User: How can an antibody grip a site where greasy aromatic rings sit among charged side chains and exposed loop backbone? The target is a Cupin 2 conserved barrel domain-containing protein from Aquimarina, and the binder is an antibody Fv.

Target sequence: MITREINPAGSFKNWDNAKIQELQNSKKSNRVGDILLFEDDRIKVWSILLKPGDQLPFHKHTKNYTWICLTQGVAISHYENGRIVEIKYQKGDVSYYDHDTKGDFVHDLKNTGDLLLKFNTVEYK

Starting design: VH: EVTLKESGPALVKPTQTLTLTCTFSGFSLLSIDMGVGWIRQPPGKALEWLANIGSEGHKNYNPSLKNRLTISKDTSKNQVVLTMTNMDPVDTATYYCARVFGIRIDVWGQGTMVTVSS VL: DIQMTQSPSSLSASVGDRVTITCLASEDIGFFLAWYQQKPGKAPKLLIYAADNLQSGVPSRFSGSGSGTDYTLTISSLQPEDFATYYCQQLYSSSTTFGGGTKVEIK

This is the structural model for those sequences.
Amino acid sequence: MITREINPAGSFKNWDNAKIQELQNSKKSNRVGDILLFEDDRIKVWSILLKPGDQLPFHKHTKNYTWICLTQGVAISHYENGRIVEIKYQKGDVSYYDHDTKGDFVHDLKNTGDLLLKFNTVEYK
Amino acid sequence: EVTLKESGPALVKPTQTLTLTCTFSGFSLLSIDMGVGWIRQPPGKALEWLANIGSEGHKNYNPSLKNRLTISKDTSKNQVVLTMTNMDPVDTATYYCARVFGIRIDVWGQGTMVTVSS
Amino acid sequence: DIQMTQSPSSLSASVGDRVTITCLASEDIGFFLAWYQQKPGKAPKLLIYAADNLQSGVPSRFSGSGSGTDYTLTISSLQPEDFATYYCQQLYSSSTTFGGGTKVEIK
């Protein structure tokens, strides 16, 4: 996957006012996906399905996780520190987040392309 | 417990370069939402922001001072370094480092007084 | 730069008084405003972030309000330990700026 930074951390000048309101009013839940597909003592597996224009609202990552892209497409993510990135996904892209060393973070994700975006997230307990 | 401590010279001569080190513990600049900032306060005057550096390496400088400031980090040592060139007596101030966490500056060091005189 | 104009520059009040301090931004800063307390010889302490969120460990007599360009810090019942200088700060832009400060003196 390819990322492009649209706005660096530390400034909200390039944010839409509606998005600023979303951030301020967000509960920032630990629900990191739409549907829980699997859970045992070790992991949760979440499914995320975003039609064009759909978004995953601001949520907080508090665990290590692996993120698997099942389709290709384009999304924009806003971070609580002001950073905005555009992401271009390819089918089969995989990423790991090492929360144990990198800590918590809050972001959203919006499908800005014209294709369905589907992901599975493996969250480690 | 989050702590930050400023270190550097107490006395600098005009035209010299000031180098200040912020050493911190209780957090890491590997964390996406973390950063360190520098703020100064001349005696009896208001707070003035100088620079920030984030976990992703993003740097922000006070525009009126940006030609004189350089901020850098050493994540493995939990240190952030500020340099300020061409010091002048008007730069006499207490210099603070502080943790930037998300949308707030929540923990400050005790500050270090820097006097600029010949 | 976004200019932060703080008023008053100083005030005197009695224990138990309700105190308000205002901060005007030169442009809309979208709730990204913080308030700090600084006692003589000490580093600033964060009181309020994002206009109205009380920092952990700060007494509930402190509150923040406002939107757009106009922001207010309120102390509902002034205590002797509230003698300090108070600063606002906008964190909306990467060139963050502080207000000029308000010195609160207890009569």

Reply: It has to cover the nonpolar surface while leaving polar groups with partners or access to water. All structures and outcomes discussed here come from computation, with no measurement behind them. Residues are numbered sequentially along each chain rather than by an antibody scheme, and VH and VL mark the binder's heavy and light chains.

User: What does VL S94Y, in CDR-L3, do as a first step?

Reply: It comes out behind the starting design in the prediction, so that design stays the parent, meaning the best so far. VL Ser94 makes a backbone-to-backbone hydrogen bond with target Gly10. A bulky ring may be hard to fit where two main chains run so close, but the variant has no reliable pose to confirm this.

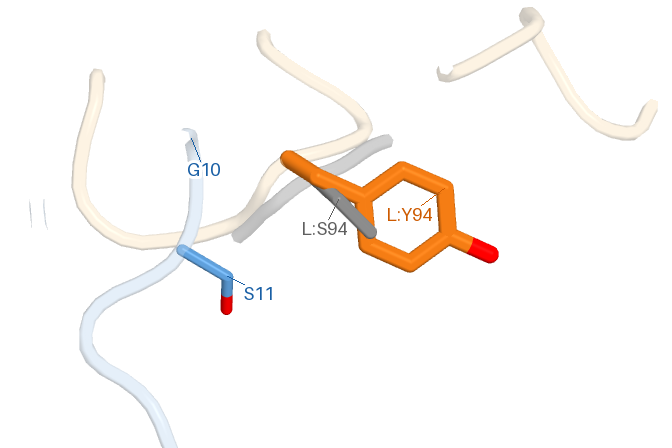
VL S94Y beside target Gly10 and Ser11, with the old side chain in gray, the new one in orange and target residues in blue. The close-ups each come from a single predicted structure, whose polar contacts are dashed; the text follows the consensus of the predictions, so the two can differ.

User: And VH L30D, in CDR-H1?

Reply: The prediction puts it about level, and the parent stands. VH Leu30 rests against target Thr101, whereas aspartate only grazes Thr101 and Lys102. The leucine contact seems to be worth little.

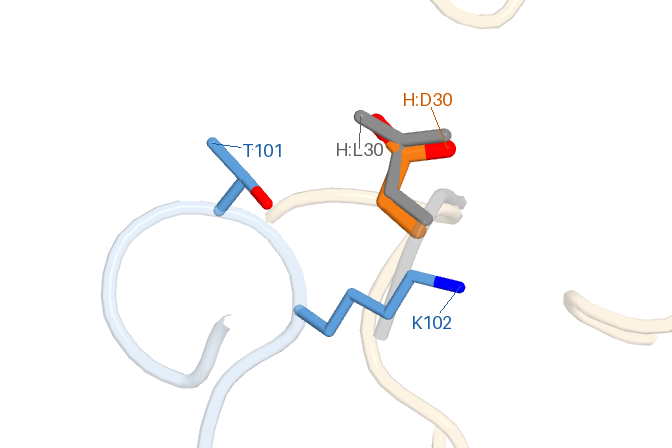
VH L30D with target Thr101 and Lys102.

User: What about pairing VH E56D/VL Y92L?

Reply: The pair falls far behind and is dropped. In the parent, VH Glu56 in CDR-H2 just brushes target Arg83. VL Tyr92 in CDR-L3 lies against target Phe12 and Lys13, and its backbone hydrogen-bonds to that of Phe12. The variant cannot be placed with confidence, and this step cannot divide the blame between the mutations.

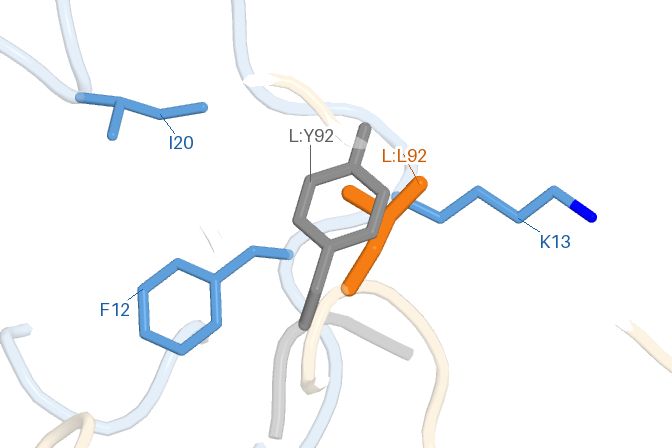
VL Y92L with target Phe12, Lys13 and Ile20.

User: How does VL Y92E fare alone?

Reply: It comes out far behind the parent too. Glutamate might look like a partner for target Lys13, but it gives up the broad ring that covers Phe12 and the lysine. That loss is a plausible cause, though the variant's own contacts are uncertain.

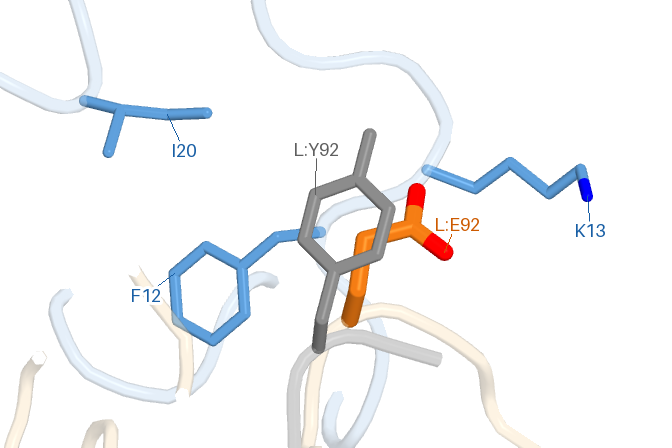
VL Y92E with target Phe12, Lys13 and Ile20.

User: What happens next door, with VL L91S?

Reply: This mutation lands behind in the prediction. VL Leu91 only skims target Gly10 and Phe12, and no dependable pose emerges for serine, so the contacts do not explain the result. Leucine may help support the shape of CDR-L3.

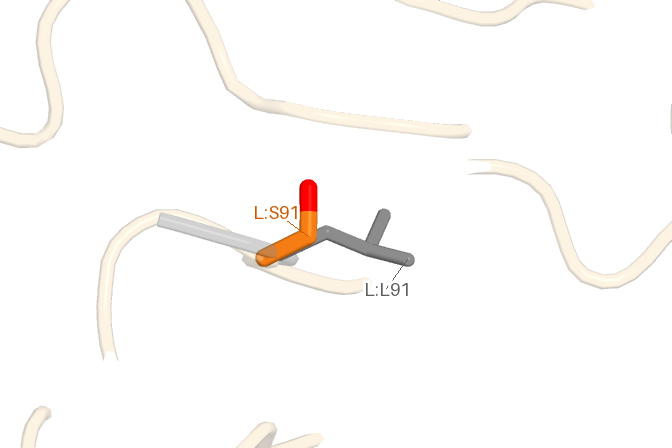
VL L91S laid onto the parent's pose, with no target residue near enough to draw.

User: And VL F31I, in CDR-L1?

Reply: It trails the parent and is set aside. VL Phe31 leans on Gln24 in a target helix. Isoleucine is still hydrophobic, but it branches close to the backbone and may fit this loop poorly. Without a trustworthy pose, that remains a guess.

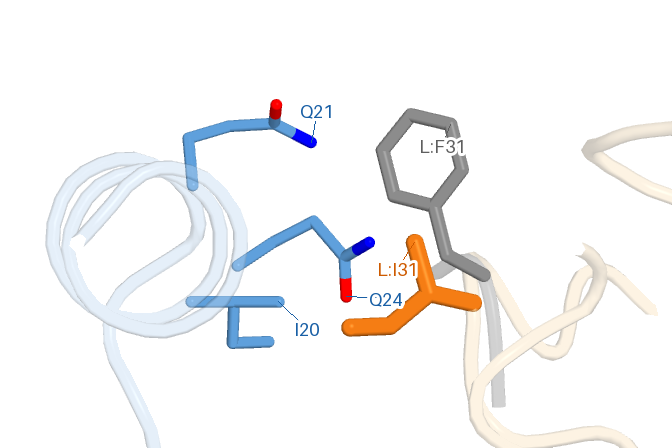
VL F31I with target Ile20, Gln21 and Gln24.

User: What does VH G54Y do in CDR-H2?

Reply: It comes out far ahead in the prediction and becomes the parent. VH Gly54 has no lasting contact with the target, while tyrosine settles against target Ala9 and Gly10. Such small residues leave the loop backbone accessible, so the ring probably fills empty space over a fairly flat surface. The gain comes even though VH Asp33 loses its contact with target Phe105.

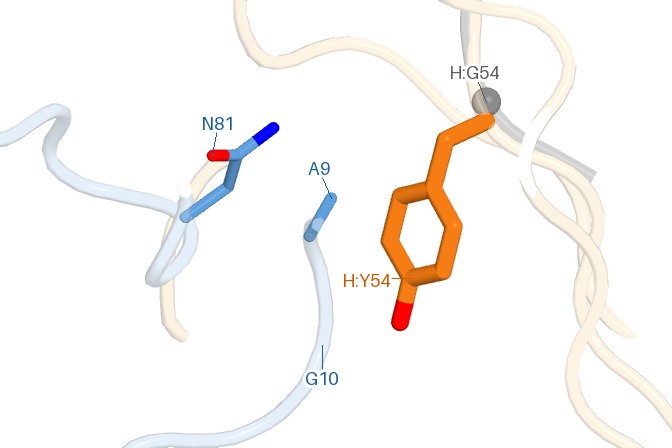
VH G54Y with target Ala9, Gly10 and Asn81.

User: On that parent, what about VL F31D?

Reply: The two finish about even, so phenylalanine stays. In this parent, VL Phe31 covers target Ile20, Leu23 and Gln24, whereas aspartate hardly reaches Gln24. A new hydrogen bond from the VL Gly30 backbone to target Gln24 may offset the lost packing. The ring thus looks replaceable here, although isoleucine fell behind on the earlier parent.

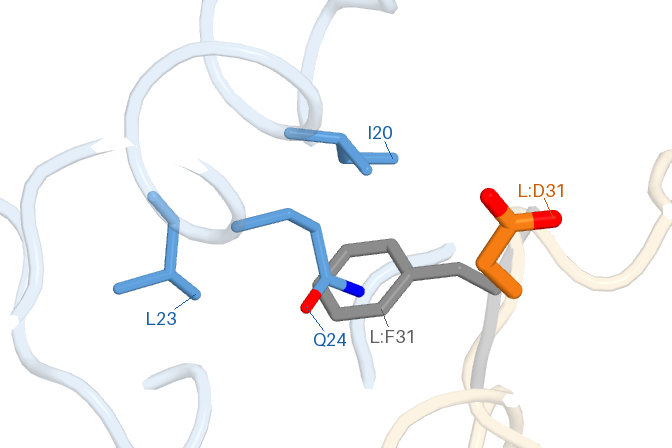
VL F31D with target Ile20, Leu23 and Gln24.

User: How about VH L30E?

Reply: It draws level and is not kept at this step. VH Leu30 now has only glancing contact with target Thr101 and Lys102, and glutamate merely brushes Lys102. Having opposite charges nearby brings no evident benefit.

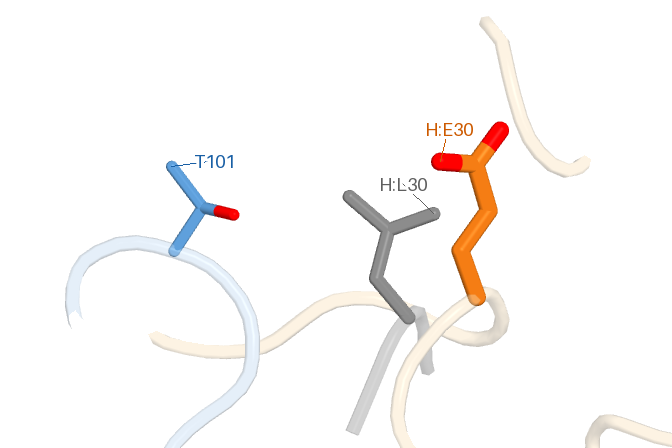
VH L30E with target Thr101.

User: And VH I32V, further along CDR-H1?

Reply: The prediction is essentially unchanged, and so is the parent. VH Ile32 sits against target Tyr79 and Phe105, and valine meets both of those plus Tyr97. This aromatic cluster appears to accept a smaller nonpolar side chain just as readily.

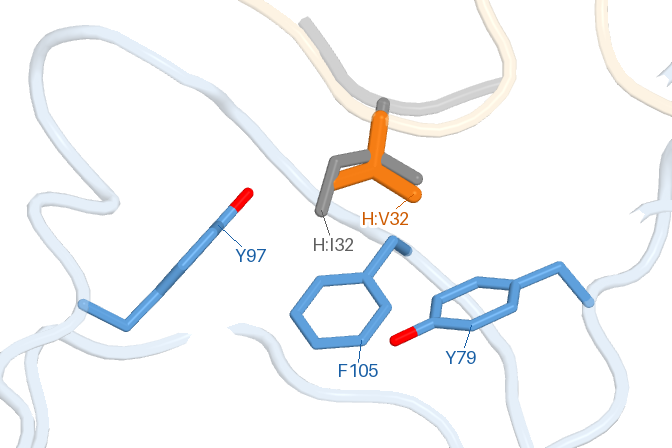
VH I32V with target Tyr79, Tyr97 and Phe105.

User: What comes of VH L30E/I32P together?

Reply: They come out ahead, and both join VH Tyr54 in the new parent. VH Pro32 keeps isoleucine's contacts with target Tyr79 and Phe105, adds Tyr97, and makes a backbone hydrogen bond to Asn81. VH Glu30 now lies along target Lys102. Elsewhere, VH Asp33 regains target Phe105 and hydrogen-bonds to the Val106 backbone, while VH Glu56 forms a salt bridge with target Arg83.

Proline restricts the backbone and may hold the loop in a shape that suits the site. Since L30E alone was level, the gain points to proline or to the combination, but no variant has proline alone.

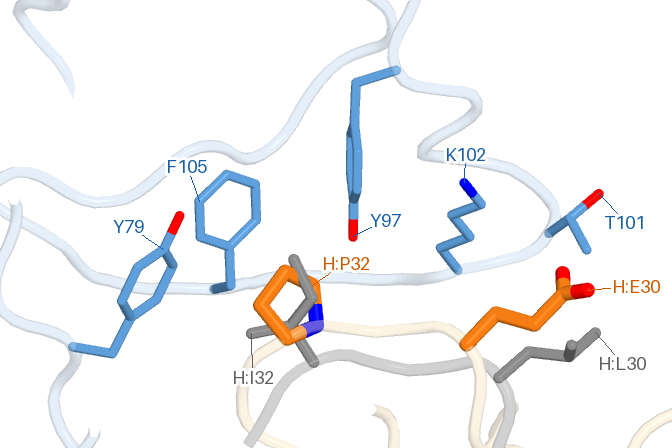
VH L30E/I32P with target Tyr79, Tyr97, Thr101, Lys102 and Phe105.

User: Back in CDR-L3, what does VL Y92V do?

Reply: It ends up behind the parent. Valine preserves the backbone hydrogen bond to target Phe12 but loses tyrosine's packing against Phe12 and Lys13. A new salt bridge from VL Glu27 to target Lys13 does not make up the difference. Along with the leucine and glutamate variants, this suggests that the ring itself matters.

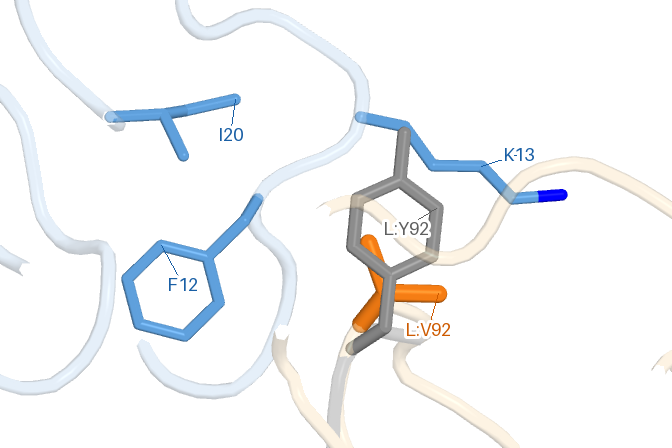
VL Y92V with target Phe12, Lys13 and Ile20.

User: And VH P32H?

Reply: Histidine comes out behind, so proline stays. Contact with target Tyr79 and Phe105 survives, but the Tyr97 contact and the backbone hydrogen bond to Asn81 disappear. A larger, more polar residue without proline's constraint probably fits the cluster less snugly.

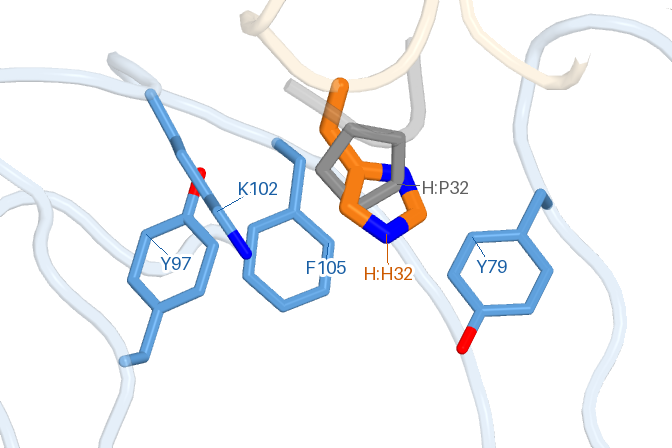
VH P32H with target Tyr79, Tyr97, Lys102 and Phe105.

User: What about the neighbouring mutation, VH S31G?

Reply: It moves ahead in the prediction and is carried forward. VH Ser31 rests on target Lys102 and hydrogen-bonds to the backbone of Lys102 and Asp104, while glycine only grazes Tyr97 and Lys102. Other contacts appear, however. VH Ser28 meets target Thr101, VH Asp33 hydrogen-bonds to the backbone of target Asn81, and VH Phe101 in CDR-H3 lies against target Asp104. Glycine's small size and backbone freedom may let the surrounding residues seat better.

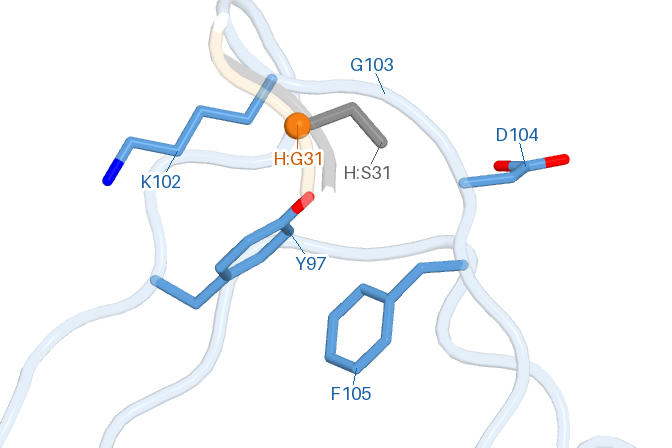
VH S31G with target Tyr97 and Lys102 through Phe105.

User: How does VH M34I compare?

Reply: It roughly ties, and the parent keeps methionine. VH Met34 in CDR-H1 skims target Lys102, Gly103 and Asp104, and isoleucine makes similarly faint contact with Asn81 and Lys102. Neither seems to contribute much directly.

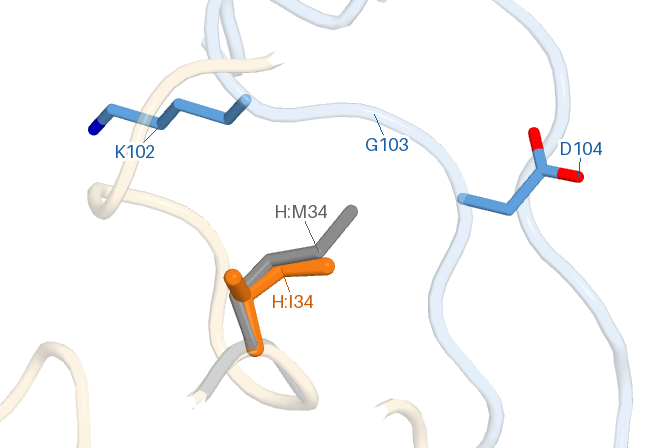
VH M34I with target Lys102, Gly103 and Asp104.

User: Which design ranks highest overall?

Reply: The one carrying VH L30E/S31G/I32P/G54Y, with VL unchanged. It comes out far ahead of the start in the prediction, and its interface is modelled with confidence.

Final design: VH: EVTLKESGPALVKPTQTLTLTCTFSGFSLEGPDMGVGWIRQPPGKALEWLANIYSEGHKNYNPSLKNRLTISKDTSKNQVVLTMTNMDPVDTATYYCARVFGIRIDVWGQGTMVTVSS VL: DIQMTQSPSSLSASVGDRVTITCLASEDIGFFLAWYQQKPGKAPKLLIYAADNLQSGVPSRFSGSGSGTDYTLTISSLQPEDFATYYCQQLYSSSTTFGGGTKVEIK

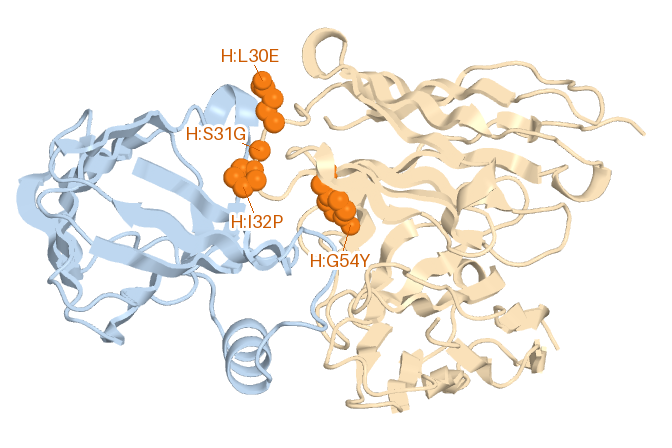
The whole final complex, with the target in pale blue, the binder in pale orange and side chains that differ from the start as orange spheres.

User: So what does this target want from a binder?

Reply: The predictions favor aromatic cover for the target's loop from Ala9 to Lys13, with VH Tyr54 over Ala9 and Gly10, and VL Tyr92 over Phe12 and Lys13. Backbone hydrogen bonds from VL Tyr92 and Ser94 pin the same loop. VH Ile103 and VL Phe32 also contact target Phe12, though neither is varied here.

At the target's cluster of Tyr79, Tyr97 and Phe105, they favor a compact nonpolar residue at VH 32, best as proline alongside VH Gly31 and Glu30. Polar contacts surround it, including hydrogen bonds from VH Asp33 to target backbone and the salt bridge from VH Glu56 to target Arg83. Facing the target's helix, VL 31 accepts phenylalanine or aspartate.

The predictions argue against removing the ring at VL 92, and against tyrosine at VL 94, serine at VL 91, isoleucine at VL 31 and histidine at VH 32. Simply placing an acid near a target lysine brings no predicted gain in binding.